The binder covers a stretch of β-sheet on its target, an AtuA-like ferredoxin-fold domain-containing protein from Micrococcales. Hydrophobic side chains lie exposed across the strands, basic residues flank them, and a leucine projects from a neighboring helical segment.

The target sequence is: MKTPCLGDIAHARAGDKGDTSILMIAPYDRADYAALCARLSPTRIAAQFGTVEGRVSVRPSPGLSALTIVLRAQLNGGVTRATTIDPHGKSLSGCLLDMPLFDEAGAS

The starting binder is a nanobody, numbered sequentially rather than by an antibody scheme: EVQLVESGGGLVQPGRSLTLSCAASGFTISNSLLGWYRQAPGKQRELVAAIYYIITLYADSVKGRFTISRDNAKNSIYLQMNSLRPEDTALYYCAAEDDAGGEDYWGQGTQVTVSS

The predicted pose of the binder on its target:
């Protein structure tokens, strides 16, 4: 594997509820749950999806070894129809799973 | 008082089907993260399937064979288990996290044994 990403340790699904996108992600091995939580900040997710931090909610469920993520979109705002499932691009869950597992740039 | 009560486990032959049920009381499941987990002897508990609103997530080992569903009117969660294999033998647990986002609840488990 060239660059380790979340998809190397976790699986995810996404769906829509109105203008809101919901993702669920869980590690294959529950021992990796803490690593997922450390990576899945609203700031990093917003950057990954080309949106603003205020439109991202992350809810860890440690007892169930899963996280839920909500991406809010306004009709004409930052997270648009283009960030949902796109016939020419990757799905929302694929986009999430492509996030790097480690910081390559270090502490900026 | 919050309770999750599993039922539907048993001894079955390989290739057969079972449906597990989980009746929830003391909270409403419609906005909850819900899941089925299993633990075989000597192994760690693993996620089998989870459901949150319309989104379902499955372990690779059960994808295509198992289906999680819920019935909000009956406040119940189900796991349809088809094409059962001996490696599916485990104690199966229903679990939920309430919408308020603090407590997770677990049932006592129902045993599924797949054996000739």
């Amino acid at each position: 594997m060239k660059t380790p990403c979340l998809g190397d340790i976790a699986h995810a699904r996404a769906g829509d509820k109105g203008d809101t996108s919901i993702l669920m992600i869980a590690p294959y091995d529950r021992a990796d749950y803490a690593a997922l939580c450390a990576r899945l900040s609203p700031t990093r997710i917003a950057a990954q999806f080309g949106t603003v931090e205020g439109r991202v909610s992350v809810r860890p469920s440690p007892g169930l070894s899963a996280l839920t993520i909500v991406l809010r979109a306004q009709l004409n705002g930052g997270v648009t129809r283009a960030t949902t499932i796109d016939p020419h691009g990757k799905s929302l869950s694929g986009c999430l799973l492509d996030m790097p597992l480690f910081d390559e740039a270090g502490a900026s | 008082e919050v309770q999750l009560v599993e039922s539907g486990g048993g001894l079955v032959q390989p290739g057969r089907s079972l449906t597990l049920s989980c009746a929830a009381s003391g909270f409403t499941i419609s906005n909850s993260l819900l899941g089925w987990y299993r633990q075989a002897p000597g192994k760690q508990r693993e996620l089998v399937a989870a459901i949150y609103y319309i989104i379902t997530l499955y372990a690779d080992s059960v994808k295509g064979r198992f289906t999680i569903s819920r019935d909000n009117a009956k406040n119940s969660i189900y796991l349809q288990m088809n094409s059962l294999r001996p490696e599916d033998t485990a104690l199966y647990y229903c679990a939920a996290e309430d919408d308020a986002g603090g407590e997770d609840y677990w049932g006592q488990g129902t045993q599924v044994t797949v054996s000739s």

However plausible they look, the structures and binding effects described here are all predictions, not measurements.

At the start, the binder's CDR2 lies across the sheet, with A50, Y52, I55 and L57 gathered around target M24. Binder L33, Y37, A95 and D104 surround the projecting leucine, target L64. CDR3 adds a hydrogen bond from E97 to target S61 and a salt bridge from D99 to target R59.

Round 1 makes the substitution I54E in CDR2, and predicted affinity rises. The isoleucine only grazes target D16, and the glutamate finds no lasting partner, though binder L57 gains a contact with target A26. A carboxylate may suit this barely engaged position better than a hydrophobic group, especially with target K17 nearby. This variant becomes the running best.

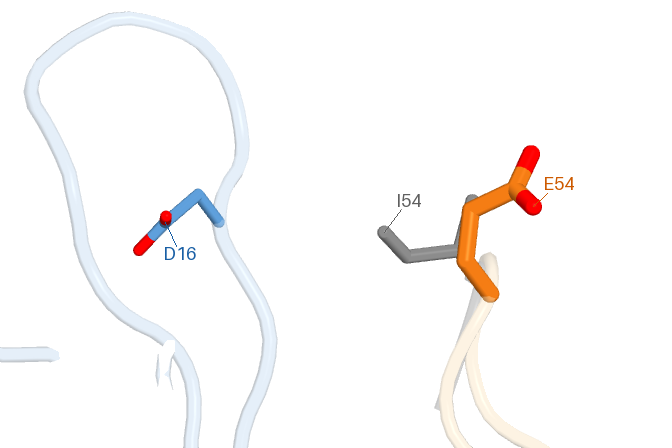
I54E beside target D16, with the old side chain in gray, the new one in orange and the target in blue. Dashes in these pictures mark polar contacts in a single prediction; the text follows the consensus of the predictions, so the two can differ.

Round 2 tries D99F in CDR3 and gives a far poorer predicted binder. In the running best, the aspartate only brushes target R59; with phenylalanine, the binder cannot be placed reliably. Losing a negative charge near the arginine may matter, but so light a contact hardly explains the size of the drop.

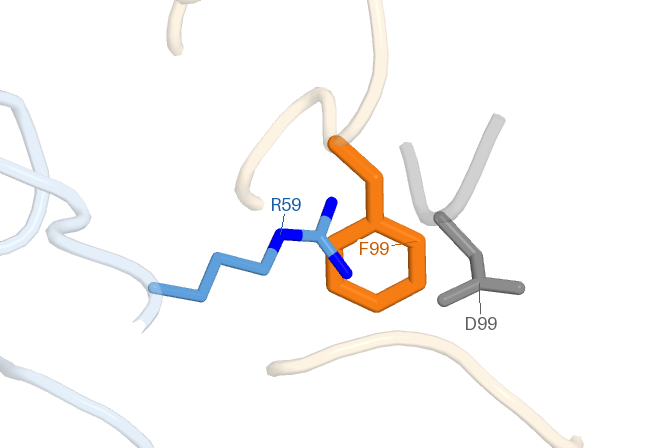
D99F near target R59, with the variant laid onto the earlier design's pose.

With I51V/G101T in round 3, predicted affinity rises. Binder position 51 skims target M24 before and after, while position 101 has no persistent contact in either form. The contacts do not explain the gain, and neither substitution can be credited alone. Both are carried forward.

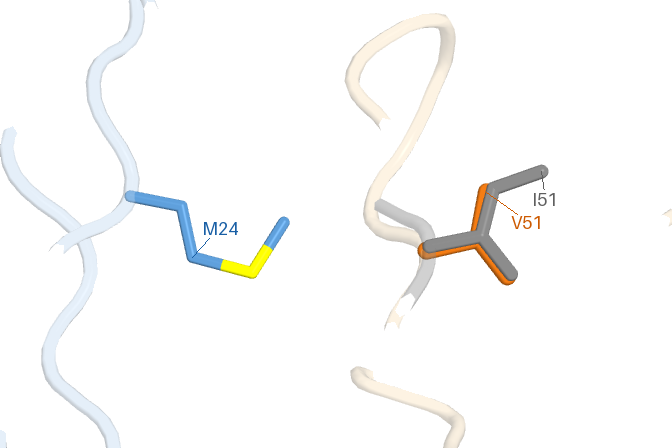
I51V beside target M24.

Round 4 introduces E97Y in CDR3, and predicted affinity falls sharply. By now the glutamate forms a salt bridge with target R59 as well as its hydrogen bond to S61. Tyrosine rests against target R59, S61 and L64 but makes neither polar interaction. That packing apparently cannot replace the carboxylate, even with a new hydrogen bond from binder Y53 to target K17.

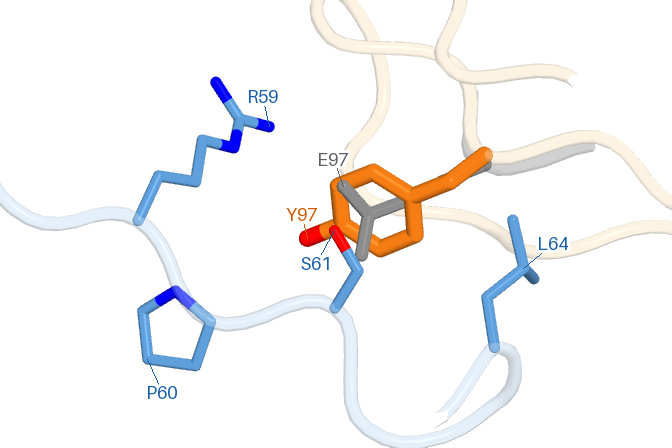
E97Y among target R59, P60, S61 and L64.

I55D, in round 5, makes a much poorer predicted binder. This CDR2 isoleucine spans target R13, A14, G15, I22 and M24, whereas the aspartate variant has no dependable binding mode. The likely cost is stripping water from a charged group to set it on a largely nonpolar patch.

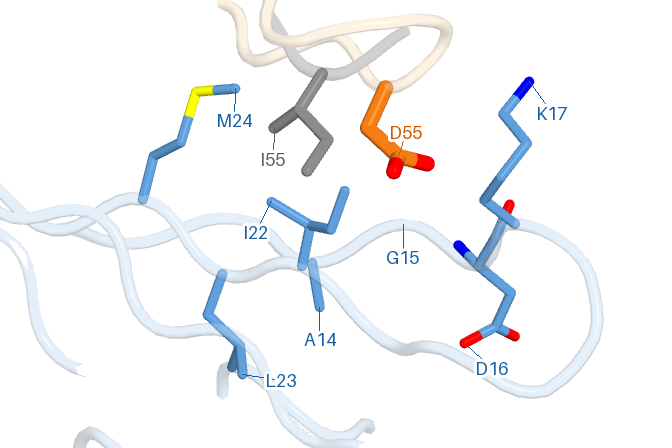
I55D over target A14 to K17 and I22 to M24.

In round 6, D104V lowers predicted affinity. Either side chain at this CDR3 position lies against target L64, but with valine present, binder A95 loses its contact with that leucine. The β-branched residue may disturb the fit around L64, despite being more hydrophobic.

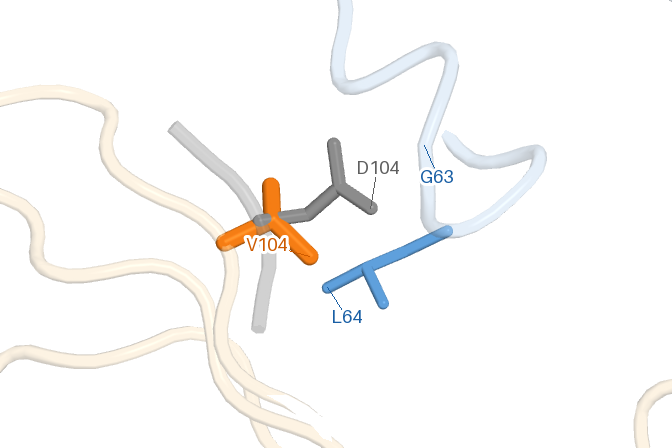
D104V next to target G63 and L64.

Round 7 tests A50G in CDR2, and the result is a poorer predicted binder. The alanine methyl sits against target M24, which glycine scarcely reaches. Binder I55 picks up target L23, but this seems not to offset the lost packing and perhaps a looser backbone.

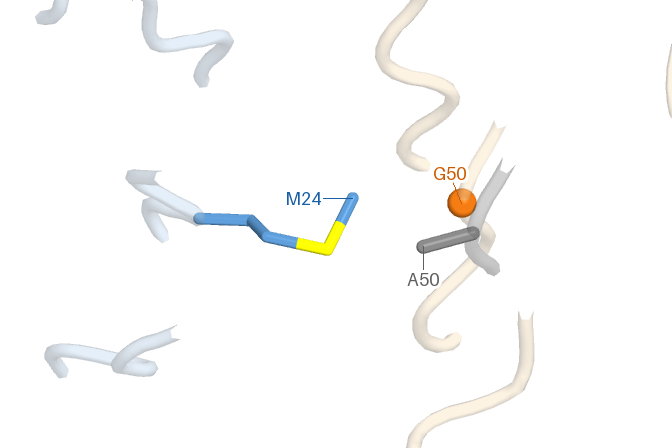
A50G beside target M24.

Round 8 combines L33F/Y58K, and predicted affinity falls steeply. In CDR1, L33 touches only target L64, while phenylalanine also reaches M24 and A66; binder W106 comes onto L64 and A95 leaves it. In CDR2, the backbone hydrogen bond from position 58 to target H11 disappears. Either substitution could be responsible.

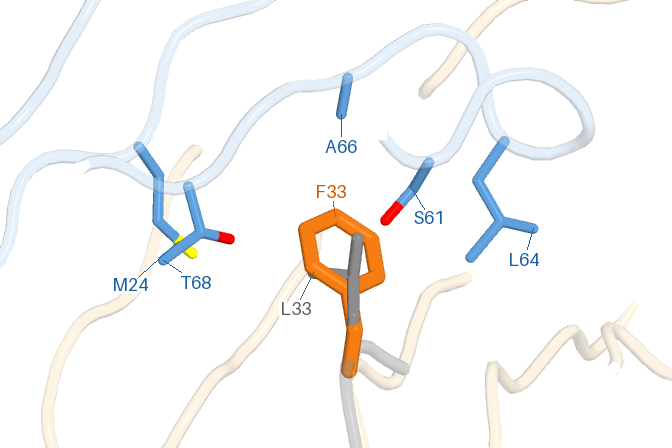
L33F among target M24, S61, L64, A66 and T68.

The CDR2 pair T56N/L57V, in round 9, yields a far poorer predicted binder. T56 has only a glancing contact with target R13, but L57 nestles against H11, A12, R13, M24 and A26. No trustworthy complex emerges for the variant. Shortening the leucine is the likelier cause, though the pair does not isolate it.

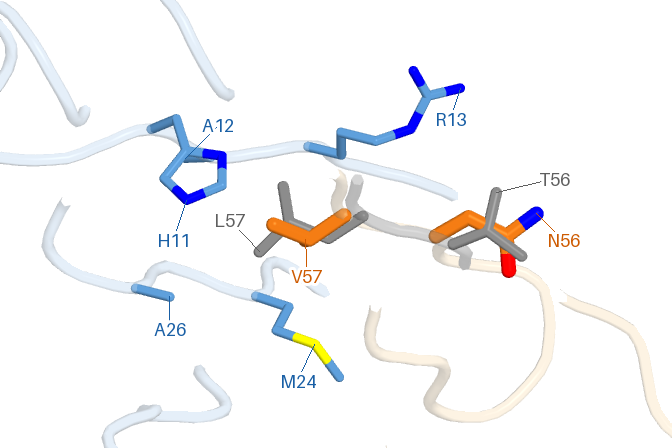
T56N/L57V against target H11, A12, R13, M24 and A26.

Round 10 makes L33W, and predicted affinity again falls a long way. Like phenylalanine, tryptophan adds target M24 and A66 to the L64 contact, and binder W106 replaces A95 against L64. Since this happens with a single substitution, an aromatic ring here probably crowds the site. Touching more of the target need not mean fitting it better.

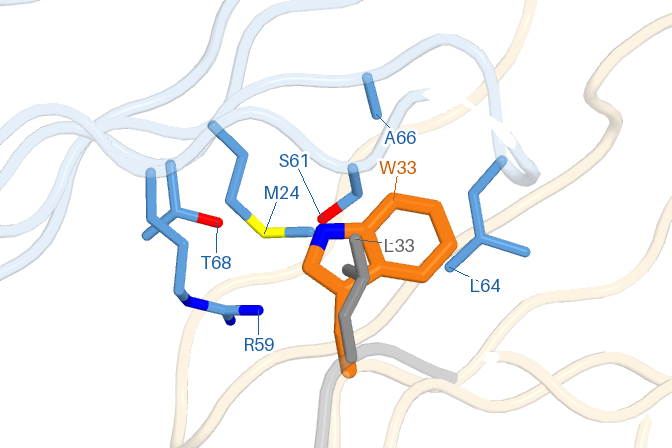
L33W with target M24, R59, S61, L64, A66 and T68.

In round 11, A95Y produces a much poorer predicted binder. The alanine, at the base of CDR3, meets target L64 directly, and the tyrosine variant settles into no convincing position. There is probably too little room for a ring.

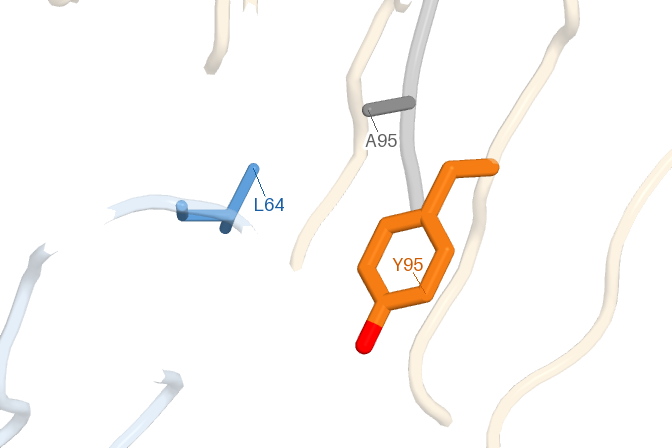
A95Y beside target L64.

Round 12 tries L57F, with a large fall in predicted affinity. The leucine's seat between target H11 to R13, M24 and A26 gives way to an uncertain docking arrangement. Taken with the valine-containing variant, this suggests that the site selects for leucine's shape as well as its hydrophobicity.

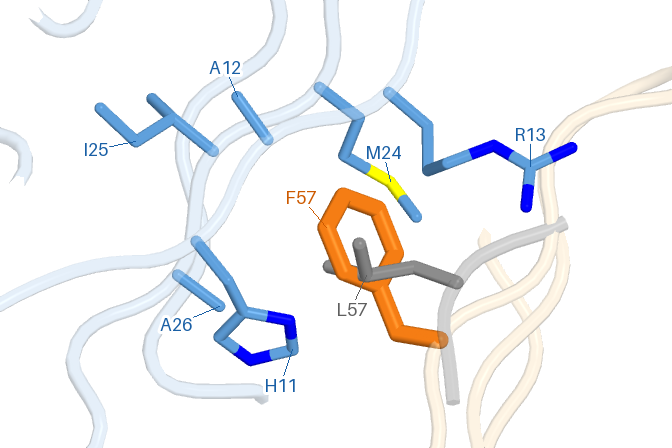
L57F against target H11 to R13 and M24 to A26.

E54Q, in round 13, is a far poorer predicted binder. The glutamate is just within reach of target K17, and glutamine holds no regular contact. Because the two are nearly the same size, charge is the natural suspect. Longer-range attraction to the basic residues nearby would fit glutamate's advantage over both glutamine and isoleucine, although direct contacts say little here.

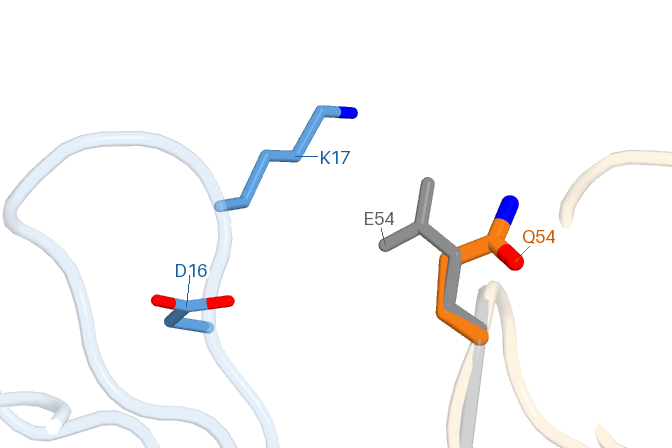
E54Q near target D16 and K17.

Round 14 makes L34A in CDR1 of the running best, unchanged since round 3, and predicted affinity rises. Neither residue holds a contact with the target, so the effect is presumably indirect, through repacking within the nanobody. Binder Q44 now meets target R30, I55 meets L23, and W106 meets L64. Meanwhile binder Y52 lets go of target I22, I55 of G15, and A95 of L64. The substitution is kept.

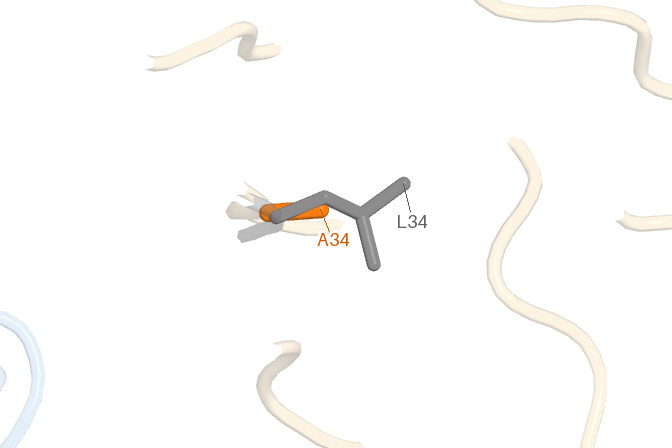
L34A, with no target residue close enough to be drawn.

Round 15 repeats D99F on this new background and gives a poorer predicted binder. The backbone hydrogen bond that D99 now makes to target R59 survives, and the ring leans on the arginine. Elsewhere, binder A50 and Y52 lose target M24 while L33 gains it, Y52 regains target I22, and I55 trades target L23 for G15. Both tests of this substitution are consistent with a preference for an acid near R59.

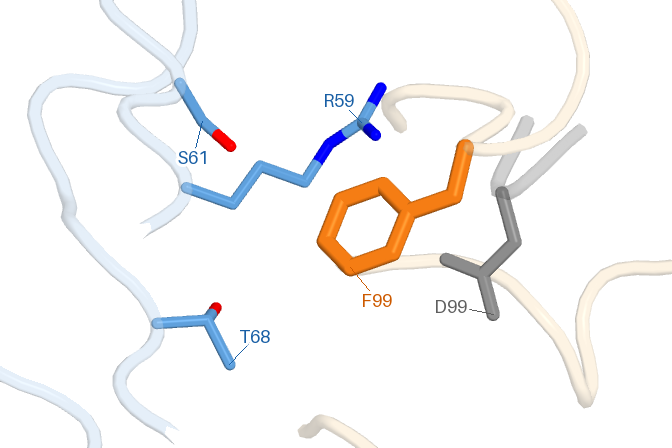
D99F with target R59, S61 and T68.

With A59D in round 16, predicted affinity is essentially unchanged. Alanine and aspartate alike only skirt target H11, suggesting that this end of CDR2 is peripheral. The running best keeps its alanine.

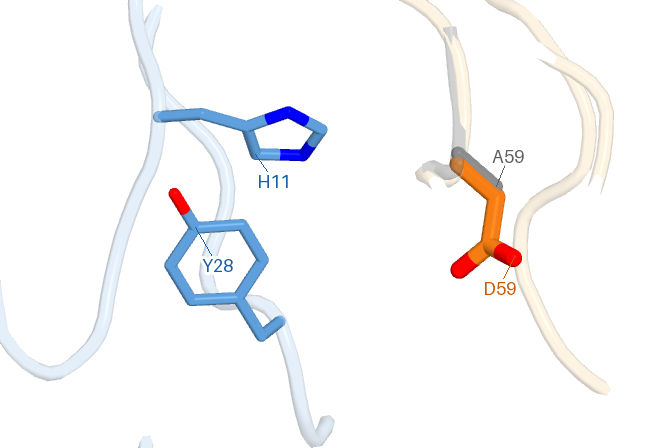
A59D near target H11 and Y28.

The best design overall is the one from round 14. It carries L34A/I51V/I54E/G101T, has a confidently modelled interface and is a far better predicted binder than the start.

Its sequence is: EVQLVESGGGLVQPGRSLTLSCAASGFTISNSLAGWYRQAPGKQRELVAAVYYEITLYADSVKGRFTISRDNAKNSIYLQMNSLRPEDTALYYCAAEDDATGEDYWGQGTQVTVSS

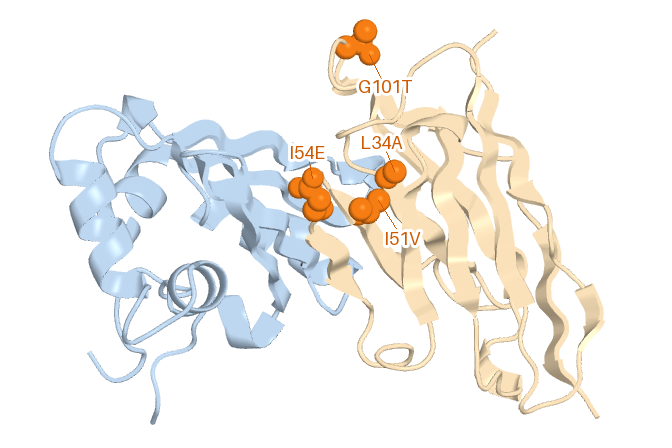
The final complex, with the target in pale blue, the binder in pale orange and the side chains that differ from the start as orange spheres.

Against this target, the predictions favor a closely fitted hydrophobic CDR2 on the sheet. That means isoleucine at binder position 55, leucine at 57 and alanine rather than glycine at 50, all meeting target M24. Binder Y52 and Y53 pack alongside, and the backbone of Y58 bonds to target H11. Around target L64, they favor binder L33, Y37, D104 and W106, with a small residue at 95. Near the basic flanks they prefer acids: E97 for target R59 and S61, D99 near R59, and E54 near K17.

The changes to avoid, by these predictions, are aromatic rings at binder positions 33, 57, 95, 97 and 99, an acid at 55, valine at 104 and loss of the charge at 54. The gains in predicted affinity all come from positions that have little or no contact with the target, with the main contacting side chains left as they are.